The site posed a problem of mixed chemistry: a short helix with exposed hydrophobic side chains, bordered by loops and a strand bearing both positive and negative charges. A binder had to cover the greasy surface while accommodating the charged groups around it. The target was a CMP/dCMP-type deaminase domain-containing protein from unclassified Caudoviricetes.

Target sequence: MEKNNNRISRETLYMEVAKLMTGRSTCLRKAVGCVLVRDNRIVATSYNGVPSGVEHCKTCLGPGCDIVIHAEAGLISYCAKHGISTEGTTMYVTLSPCESCANLIINAGIKKVVYLEKYRLSGGIAKLICNDVEVEQYE

Starting 70-residue minibinder: SVLGEKDYKRFLRRGRDGEVEEVFEEIIDIEFRMAFDIQRMSDPEKKEEAPRDLWEVSKIRQRLERELLQ

Here is the predicted structure of the unmutated complex.
Amino acid sequence: MEKNNNRISRETLYMEVAKLMTGRSTCLRKAVGCVLVRDNRIVATSYNGVPSGVEHCKTCLGPGCDIVIHAEAGLISYCAKHGISTEGTTMYVTLSPCESCANLIINAGIKKVVYLEKYRLSGGIAKLICNDVEVEQYE
Amino acid sequence: SVLGEKDYKRFLRRGRDGEVEEVFEEIIDIEFRMAFDIQRMSDPEKKEEAPRDLWEVSKIRQRLERELLQ
């Protein structure tokens, strides 16, 4: 029997799940999805949006908005709430992290970040690399 | 190459002349390239020292943020 040519790579699977998570975003400006992987299994997923129980945005406040929680921060806080360890994990995210989220990623013990799109206004990648978090652009 | 005070002043003038997004795209691209170059370094001594140059570029970007985005 010939090789199964439909089998996607793990990396493709994880990023495609992260992309699907963008469809649940409540942010009017930019939809971001995020997946956390440990031992080749997805242990948490997230998207950017308003906190649970908060009314969805009707208009965008623009840059500097403090209503929407970034996908990375939401994922880390979800793990904290539910006792899911983030140590030694790989994060797949559809947009490269900002510096604030990079700080959270570093302190959470996440060891690698794979991002799909570069965020033009982000020094987060430099911070991650200089603090021993491996970073890779998907594709 | 590493950016210095002359580069900061040029970026600042360009930003005040209306090129704010272009300025930040350029300096953040420099930071991206430097960061990935550091990640690819195999010499531990160079890899330990290289972040200092990147931090200086990031400080220039942060100064520009305070002057152009406030």
């Amino acid at each position: 029997m010939e090789k199964n040519n439909n089998r996607i790579s793990r990396e493709t699977l994880y990023m495609e799940v992260a992309k699907l998570m963008t469809g649940r975003s409540t942010c009017l400006r930019k939809a971001v999805g995020c997946v956390l992987v440990r031992d080749n299994r997805i242990v948490a997923t997230s998207y950017n949006g308003v906190p649970s129980g908060v009314e969805h945005c009707k208009t965008c406040l623009g840059p500097g908005c403090d209503i929407v929680i970034h996908a990375e921060a939401g994922l880390i806080s979800y793990c904290a709430k539910h006792g899911i360890s983030t140590e030694g994990t790989t994060m797949y995210v559809t947009l490269s992290p900002c510096e604030s989220c990079a700080n959270l990623i570093i302190n959470a013990g996440i060891k690698k970040v794979v991002y799909l799109e570069k965020y033009r206004l982000s020094g987060g990648i430099a911070k991650l690399i200089c603090n021993d978090v491996e970073v890779e652009q998907y594709e | 190459s590493v950016l210095g005070e002359k580069d900061y002043k040029r970026f600042l003038r360009r930003g005040r002349d209306g090129e704010v997004e272009e300025v930040f795209e350029e300096i953040i691209d420099i930071e991206f390239r430097m960061a990935f170059d550091i990640q690819r370094m195999s010499d531990p001594e160079k890899k330990e020292e290289a972040p200092r140059d990147l931090w200086e570029v990031s400080k220039i970007r942060q100064r520009l943020e305070r002057e152009l985005l406030q």

All structures and outcomes here are predictions, with no affinity measurements behind them.

In the starting model, the binder's second helix ran from target Arg120 and Leu121, past Ile125 and Ile129, to the strand carrying Val135. Its third helix reached target Ala126, Cys130 and Glu99. Each trial was made from, and compared with, the best design so far, called the parent.

## Trial 1: F36L and Q39V

The pair F36L and Q39V, on the second helix, came out far behind in the prediction. In the parent, binder Phe36 lay against target Tyr115, Ile125, Ile129 and Val135, while binder Gln39 hydrogen-bonded to the Val135 backbone. The variant could not be placed reliably. Leucine offers less surface and the valine side chain cannot hydrogen-bond, so either mutation could have been responsible.

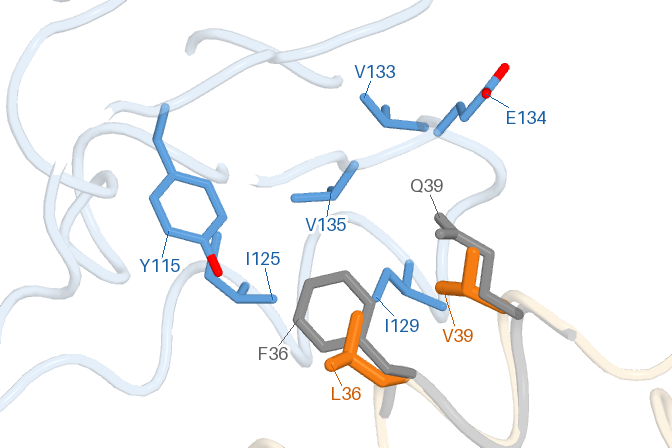
F36L and Q39V overlaid on the parent's pose near target Tyr115, Ile125, Ile129 and Val135, with old side chains gray, new ones orange and target residues blue. Here and below, any dashes link polar atoms that lie close in one sampled model; the text follows the consensus of the predictions, so the two can differ.

## Trial 2: Q62Y

Q62Y, on the third helix, came out ahead in the prediction and became the parent. The glutamine had only grazed target Glu99, whereas tyrosine lay against it and formed a hydrogen bond. The ring's reach and its terminal hydroxyl probably suited that carboxylate, enough to outweigh contacts lost between the second helix and target Tyr115, Lys118 and Arg120.

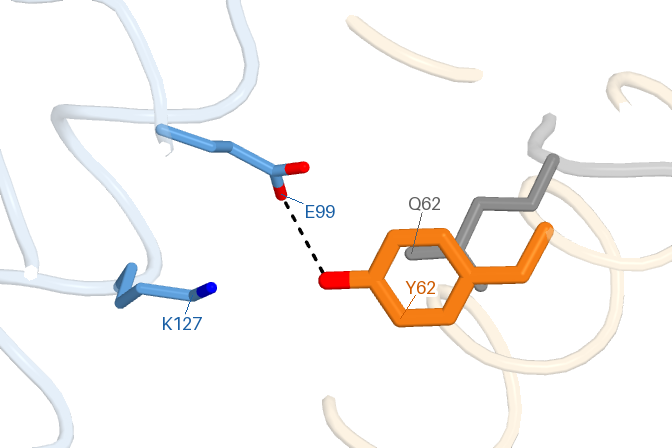
Q62Y beside target Glu99 and Lys127.

## Trial 3: F32L

With F32L the prediction was about level, and the parent was kept. Leucine touched target Lys118 and Ile125 just as phenylalanine had, suggesting that this spot midway along the second helix did not need an aromatic ring.

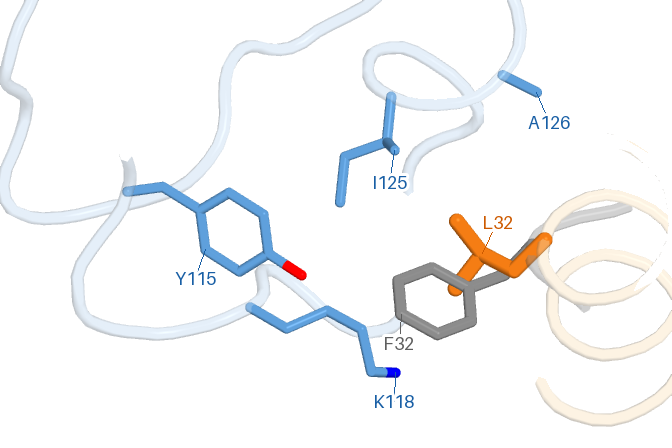
F32L with target Tyr115, Lys118, Ile125 and Ala126.

## Trial 4: S58M

The S58M variant came out ahead in the prediction and was carried forward. Serine had made no lasting contact from the third helix, but methionine reached target Ala126 and Lys127, and binder Leu54 regained its contact with Ala126. A long, flexible, nonpolar side chain plausibly covered the alanine methyl and the lysine's aliphatic stem.

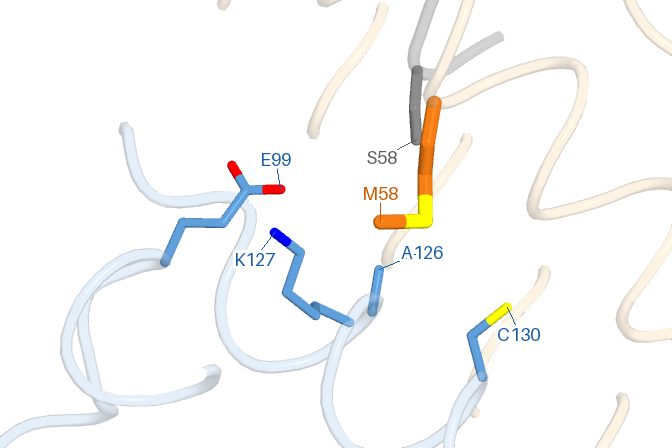
S58M with target Glu99, Ala126, Lys127 and Cys130.

## Trial 5: F32D

F32D put the design ahead in the prediction and joined the parent. Aspartate kept the phenylalanine's contacts with target Lys118 and Ile125 and added a salt bridge to the lysine, while binder Phe36 recovered its contact with target Tyr115. Here, where the hydrophobic patch met a charged loop, a small polar group apparently fitted better than a large nonpolar one.

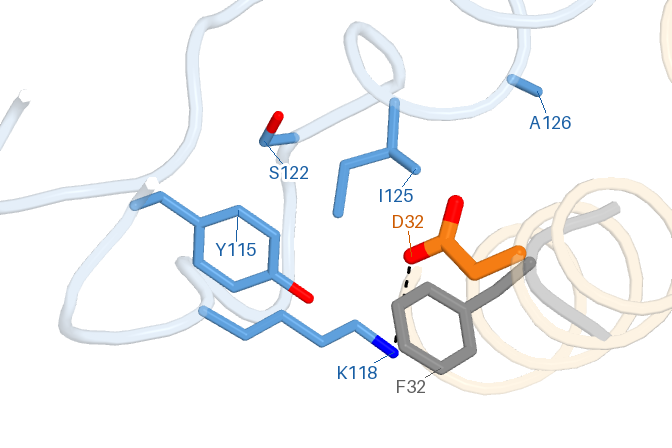
F32D among target Tyr115, Lys118, Ser122 and Ile125.

## Trial 6: E21Y and D43N

Together, E21Y and D43N finished about even with the parent in the prediction and were not kept. Binder Glu21 had paired with target Arg120 and touched Leu121; tyrosine retained only the leucine contact. Binder position 43, in a loop, had no persistent contact as either acid or amide.

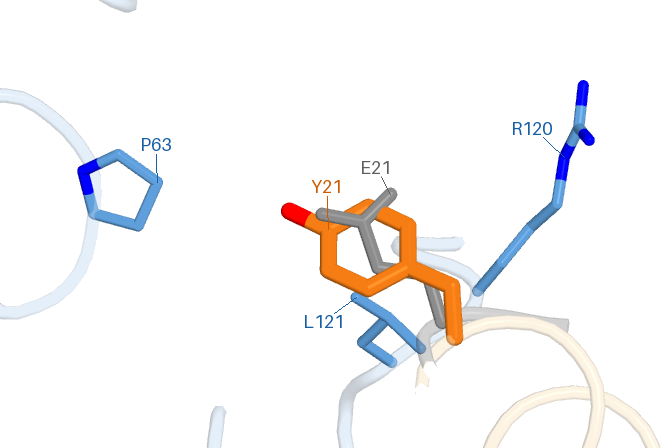
E21Y near target Pro63, Arg120 and Leu121.

## Trial 7: F24Y

F24Y left the prediction essentially unchanged, so the parent stood. On the second helix, binder Phe24 had just brushed target Leu121, and tyrosine settled against it more fully. The closer contact with this loop brought no evident benefit.

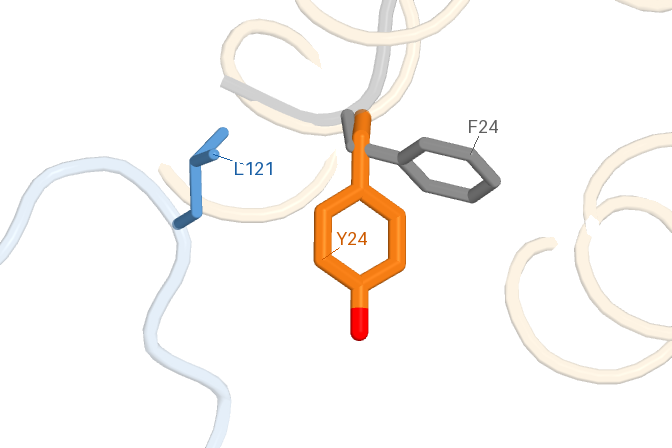
F24Y next to target Leu121.

## Trial 8: F24M and E31D

Combining F24M with E31D left the design far behind in the prediction. Binder Phe24 and Glu31 had made only glancing contacts, with target Leu121 and Ala126 respectively, yet the variant had no dependable docked position. Those contacts did not explain the drop. Aspartate's low helix propensity, or loss of the ring's packing within the binder, may have contributed.

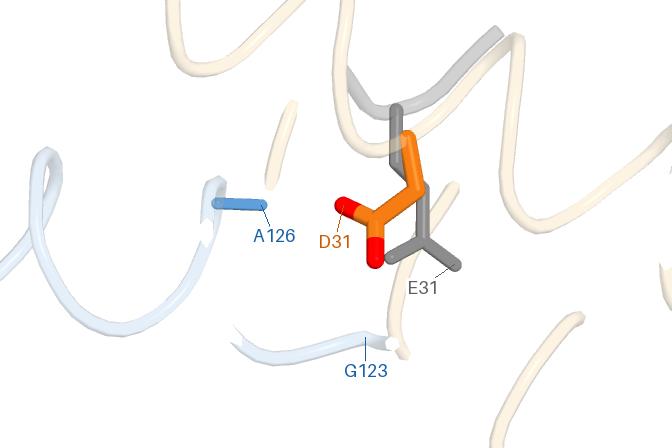
E31D superimposed on the parent's pose, with target Gly123 and Ala126.

## Trial 9: E31M

E31M came out behind in the prediction and was dropped. Methionine rested against target Ala126, which the glutamate had scarcely reached, so the contacts alone gave no reason for the setback. Added nonpolar contact was not automatically an advantage.

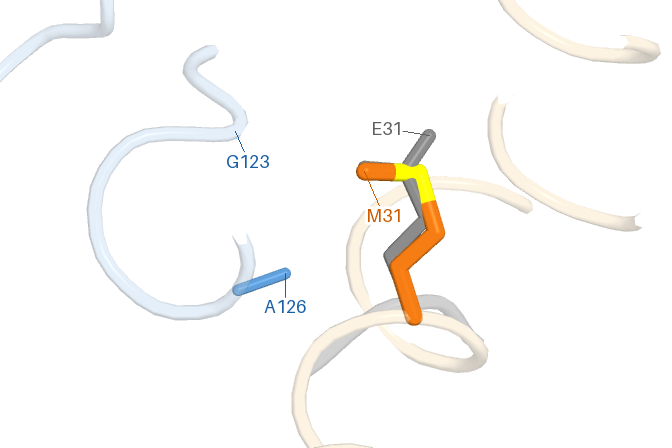
E31M opposite target Gly123 and Ala126.

## Trial 10: I28R

The prediction placed I28R far behind the parent. Binder Ile28 had nestled against target Leu121 and Ser122, but arginine only skimmed Leu121, and binder Glu21, Glu25 and Asp32 also lost packing contacts. A long cation close to target Lys118 and Arg120 was probably a poor substitute for a compact hydrophobe, loosening this stretch of the second helix from the target.

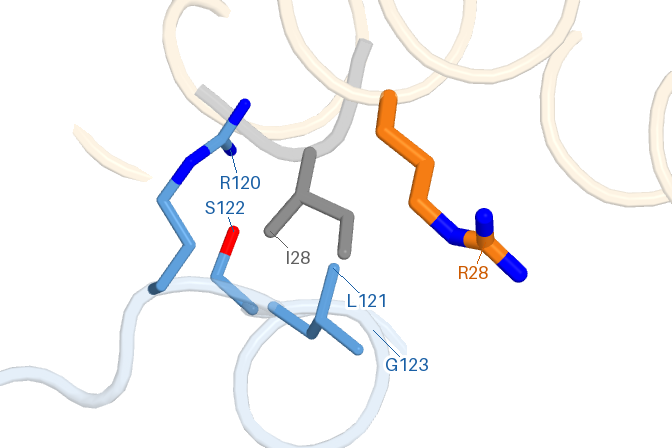
I28R with target Arg120, Leu121, Ser122 and Gly123.

## Trial 11: L54S

L54S, on the third helix, came out far behind in the prediction. Binder Leu54 had spanned target Ala126 and Cys130, and with serine no trustworthy pose emerged. A short hydroxyl side chain presumably could not cover that nonpolar face of the target helix.

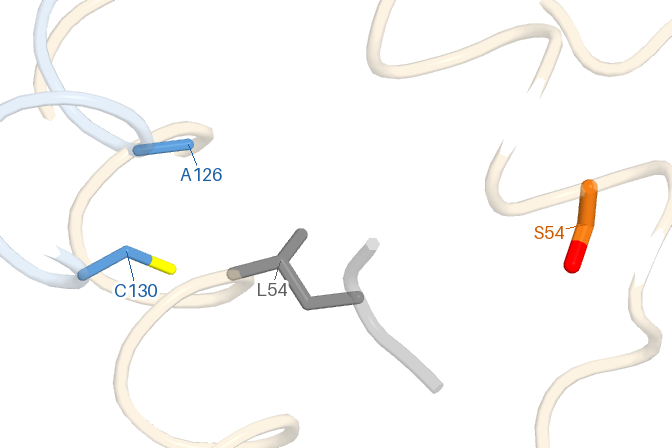
L54S overlaid on the parent's pose beside target Ala126 and Cys130.

## Trial 12: I28D and A35L

The double mutation I28D and A35L fell far behind in the prediction. Aspartate lost the isoleucine's hold on target Leu121 and Ser122, and binder Leu35 met target Ile125 and Ala126, where alanine had met Ala126 and Ile129. The binder shifted, its Glu21 and Glu25 losing contacts with target Arg120, and new contacts with target Ser122, Lys127 and Cys130 did not compensate. Lost hydrophobic packing and added bulk were both plausible causes, but the trial did not separate them.

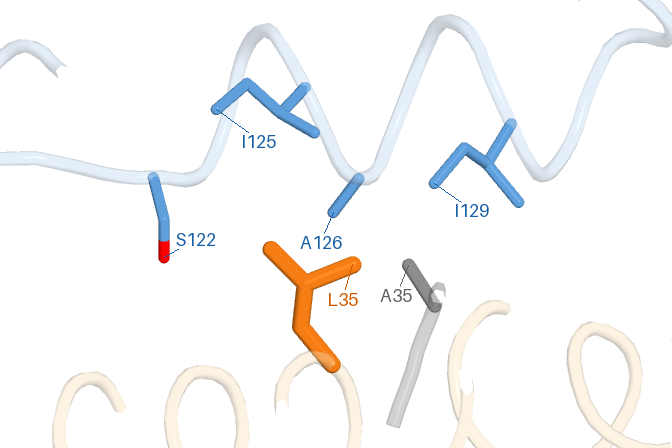
A35L with target Ser122, Ile125, Ala126 and Ile129.

## Trial 13: D32N

D32N came out roughly level in the prediction, and aspartate stayed in the parent. Asparagine still touched target Ile125 but gave up Lys118, salt bridge included. The earlier gain from F32D therefore seemed to owe more to small size and polarity than to the charge pair.

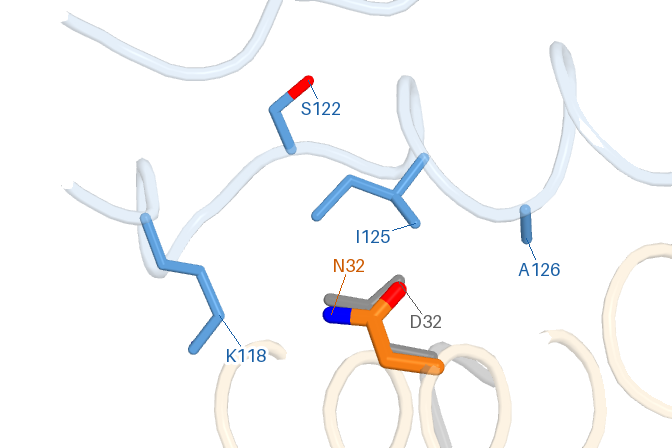
D32N with target Lys118, Ser122, Ile125 and Ala126.

## Trial 14: P51K and W55Q

With P51K and W55Q on the third helix, the design came out ahead in the prediction, and both were carried forward. Neither old residue had held a stable target contact in the parent. Binder Lys51 now lay along target Cys130 and formed a salt bridge with Asp132, while binder Gln55 lightly touched Cys130. The lysine offered the more visible explanation, but neither mutation was tested alone.

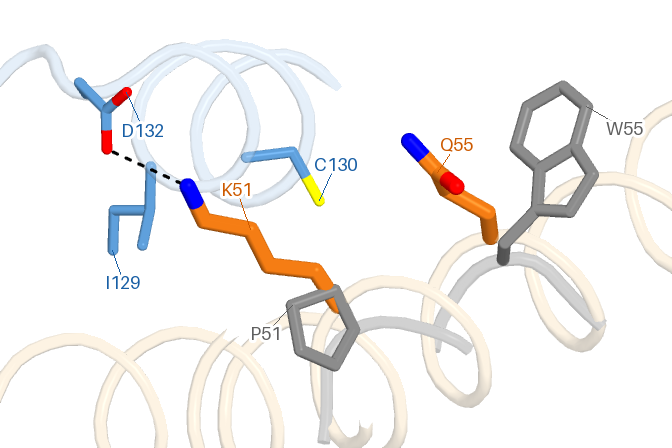
P51K and W55Q near target Ile129, Cys130 and Asp132.

## Trial 15: E21Y

On its own, E21Y roughly tied with the parent in the prediction and was not adopted. Again the salt bridge to target Arg120 disappeared while contact with Leu121 remained. That ion pair appeared dispensable, at least with a tyrosine covering the leucine.

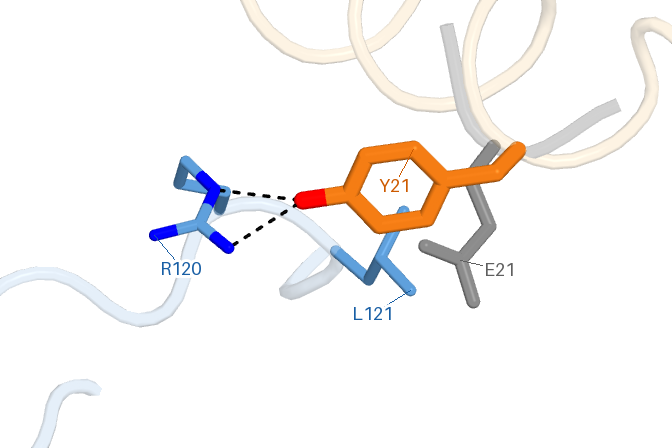
E21Y beside target Arg120 and Leu121.

## Trial 16: F36V

F36V came out behind in the prediction. Valine kept none of the phenylalanine's contacts with target Tyr115, Ile125, Ile129 and Val135, most likely because it was too short. Binder Ile38 picked up target Ile129, but the salt bridge from binder Asp29 to target Lys118 was lost.

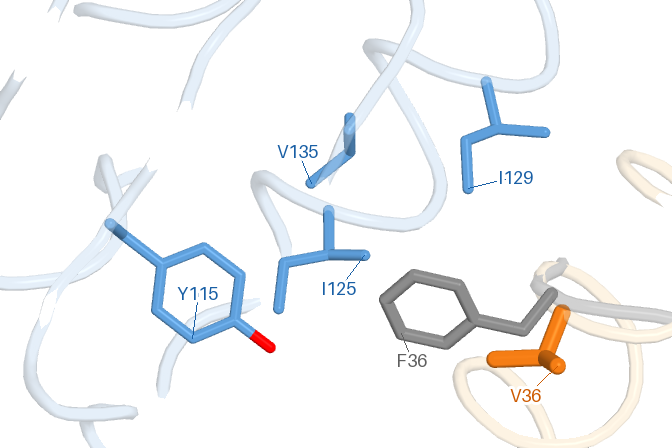
F36V with target Tyr115, Ile125, Ile129 and Val135.

## Trial 17: F36Y

The F36Y variant also finished behind in the prediction. Despite retaining the ring, tyrosine made no sustained contact with the patch that phenylalanine had occupied. Binder Ile38 and Gln39 gained packing against target Ile129 and Val135 respectively, while contacts with target Ala126 and Glu134 were lost. The largely nonpolar patch may have had neither room nor a partner for the hydroxyl.

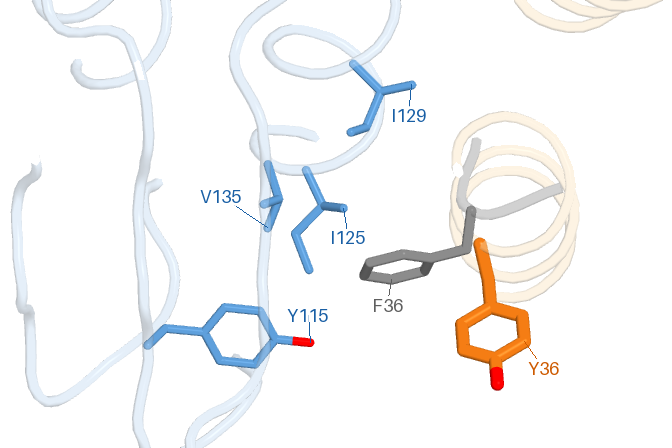
F36Y with target Tyr115, Ile125, Ile129 and Val135.

## Trial 18: E31W and F36I

Pairing E31W with F36I put the design far behind in the prediction. Tryptophan leaned on target Ala126, which glutamate had only brushed, but isoleucine merely grazed target Tyr115, Ile125 and Ile129. Binder Glu21, Ile28 and Leu54 lost contacts too. Other single mutations at each position had been unfavorable, so both may have contributed.

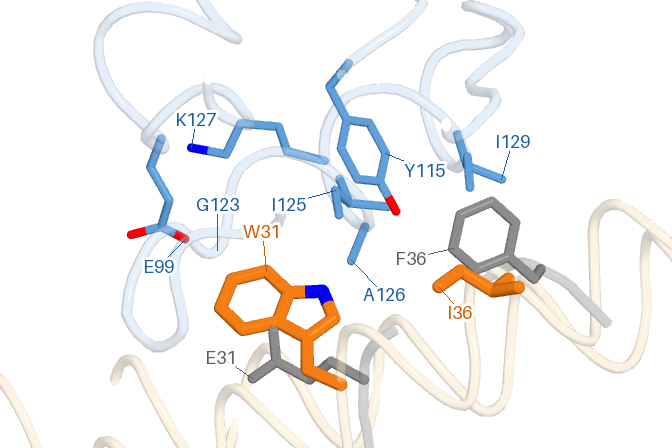
E31W and F36I with target residues including Tyr115, Gly123, Ile125, Ala126 and Ile129.

## Trial 19: E21D and A35T

E21D with A35T came out far behind in the prediction. The shorter acid lost target Arg120 and Leu121, and threonine met target Ile125 and Ala126 instead of Ala126 and Ile129. The binder moved, losing further contacts along that target loop while its Ile38 and Lys51 reached target Ile129. The shift recalled trial 12 and suggested crowding at binder position 35, although that position was never changed alone.

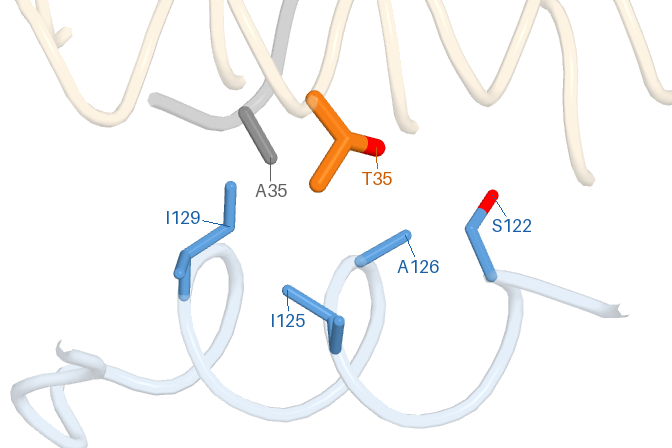
A35T with target Ser122, Ile125, Ala126 and Ile129.

## What the predictions favor

The best design was that of trial 14, carrying F32D, P51K, W55Q, S58M and Q62Y. It came out far ahead of the start in the prediction, with a confidently modelled interface.

Final sequence: SVLGEKDYKRFLRRGRDGEVEEVFEEIIDIEDRMAFDIQRMSDPEKKEEAKRDLQEVMKIRYRLERELLQ

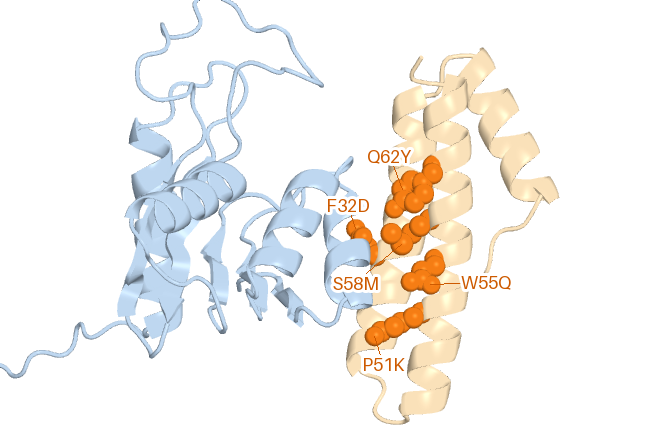
The whole final complex, with the target pale blue, the binder pale orange and side chains that differ from the start as orange spheres.

The predictions favor a closely fitted hydrophobic center. On the binder's second helix, that means isoleucine at 28 against target Leu121 and Ser122, and phenylalanine at 36 against target Tyr115, Ile125, Ile129 and Val135. On the third, it means leucine at 54 and methionine at 58 around target Ala126. Binder Ala35 and the backbone-bonding Gln39 also look worth keeping, on the weaker evidence of paired mutations.

At the rim they favor side chains with polar groups: a small one at binder position 32, tyrosine at 62 facing target Glu99, and lysine at 51 facing target Asp132, accompanied by glutamine at 55. Individual salt bridges from binder positions 21 and 32 appear replaceable, and tyrosine is tolerated at 21 and 24. The changes to avoid in the binder are charge at 28, a small polar residue at 54, a smaller or hydroxylated side chain at 36, methionine at 31 and, more tentatively, other replacements at 31 or extra bulk at 35.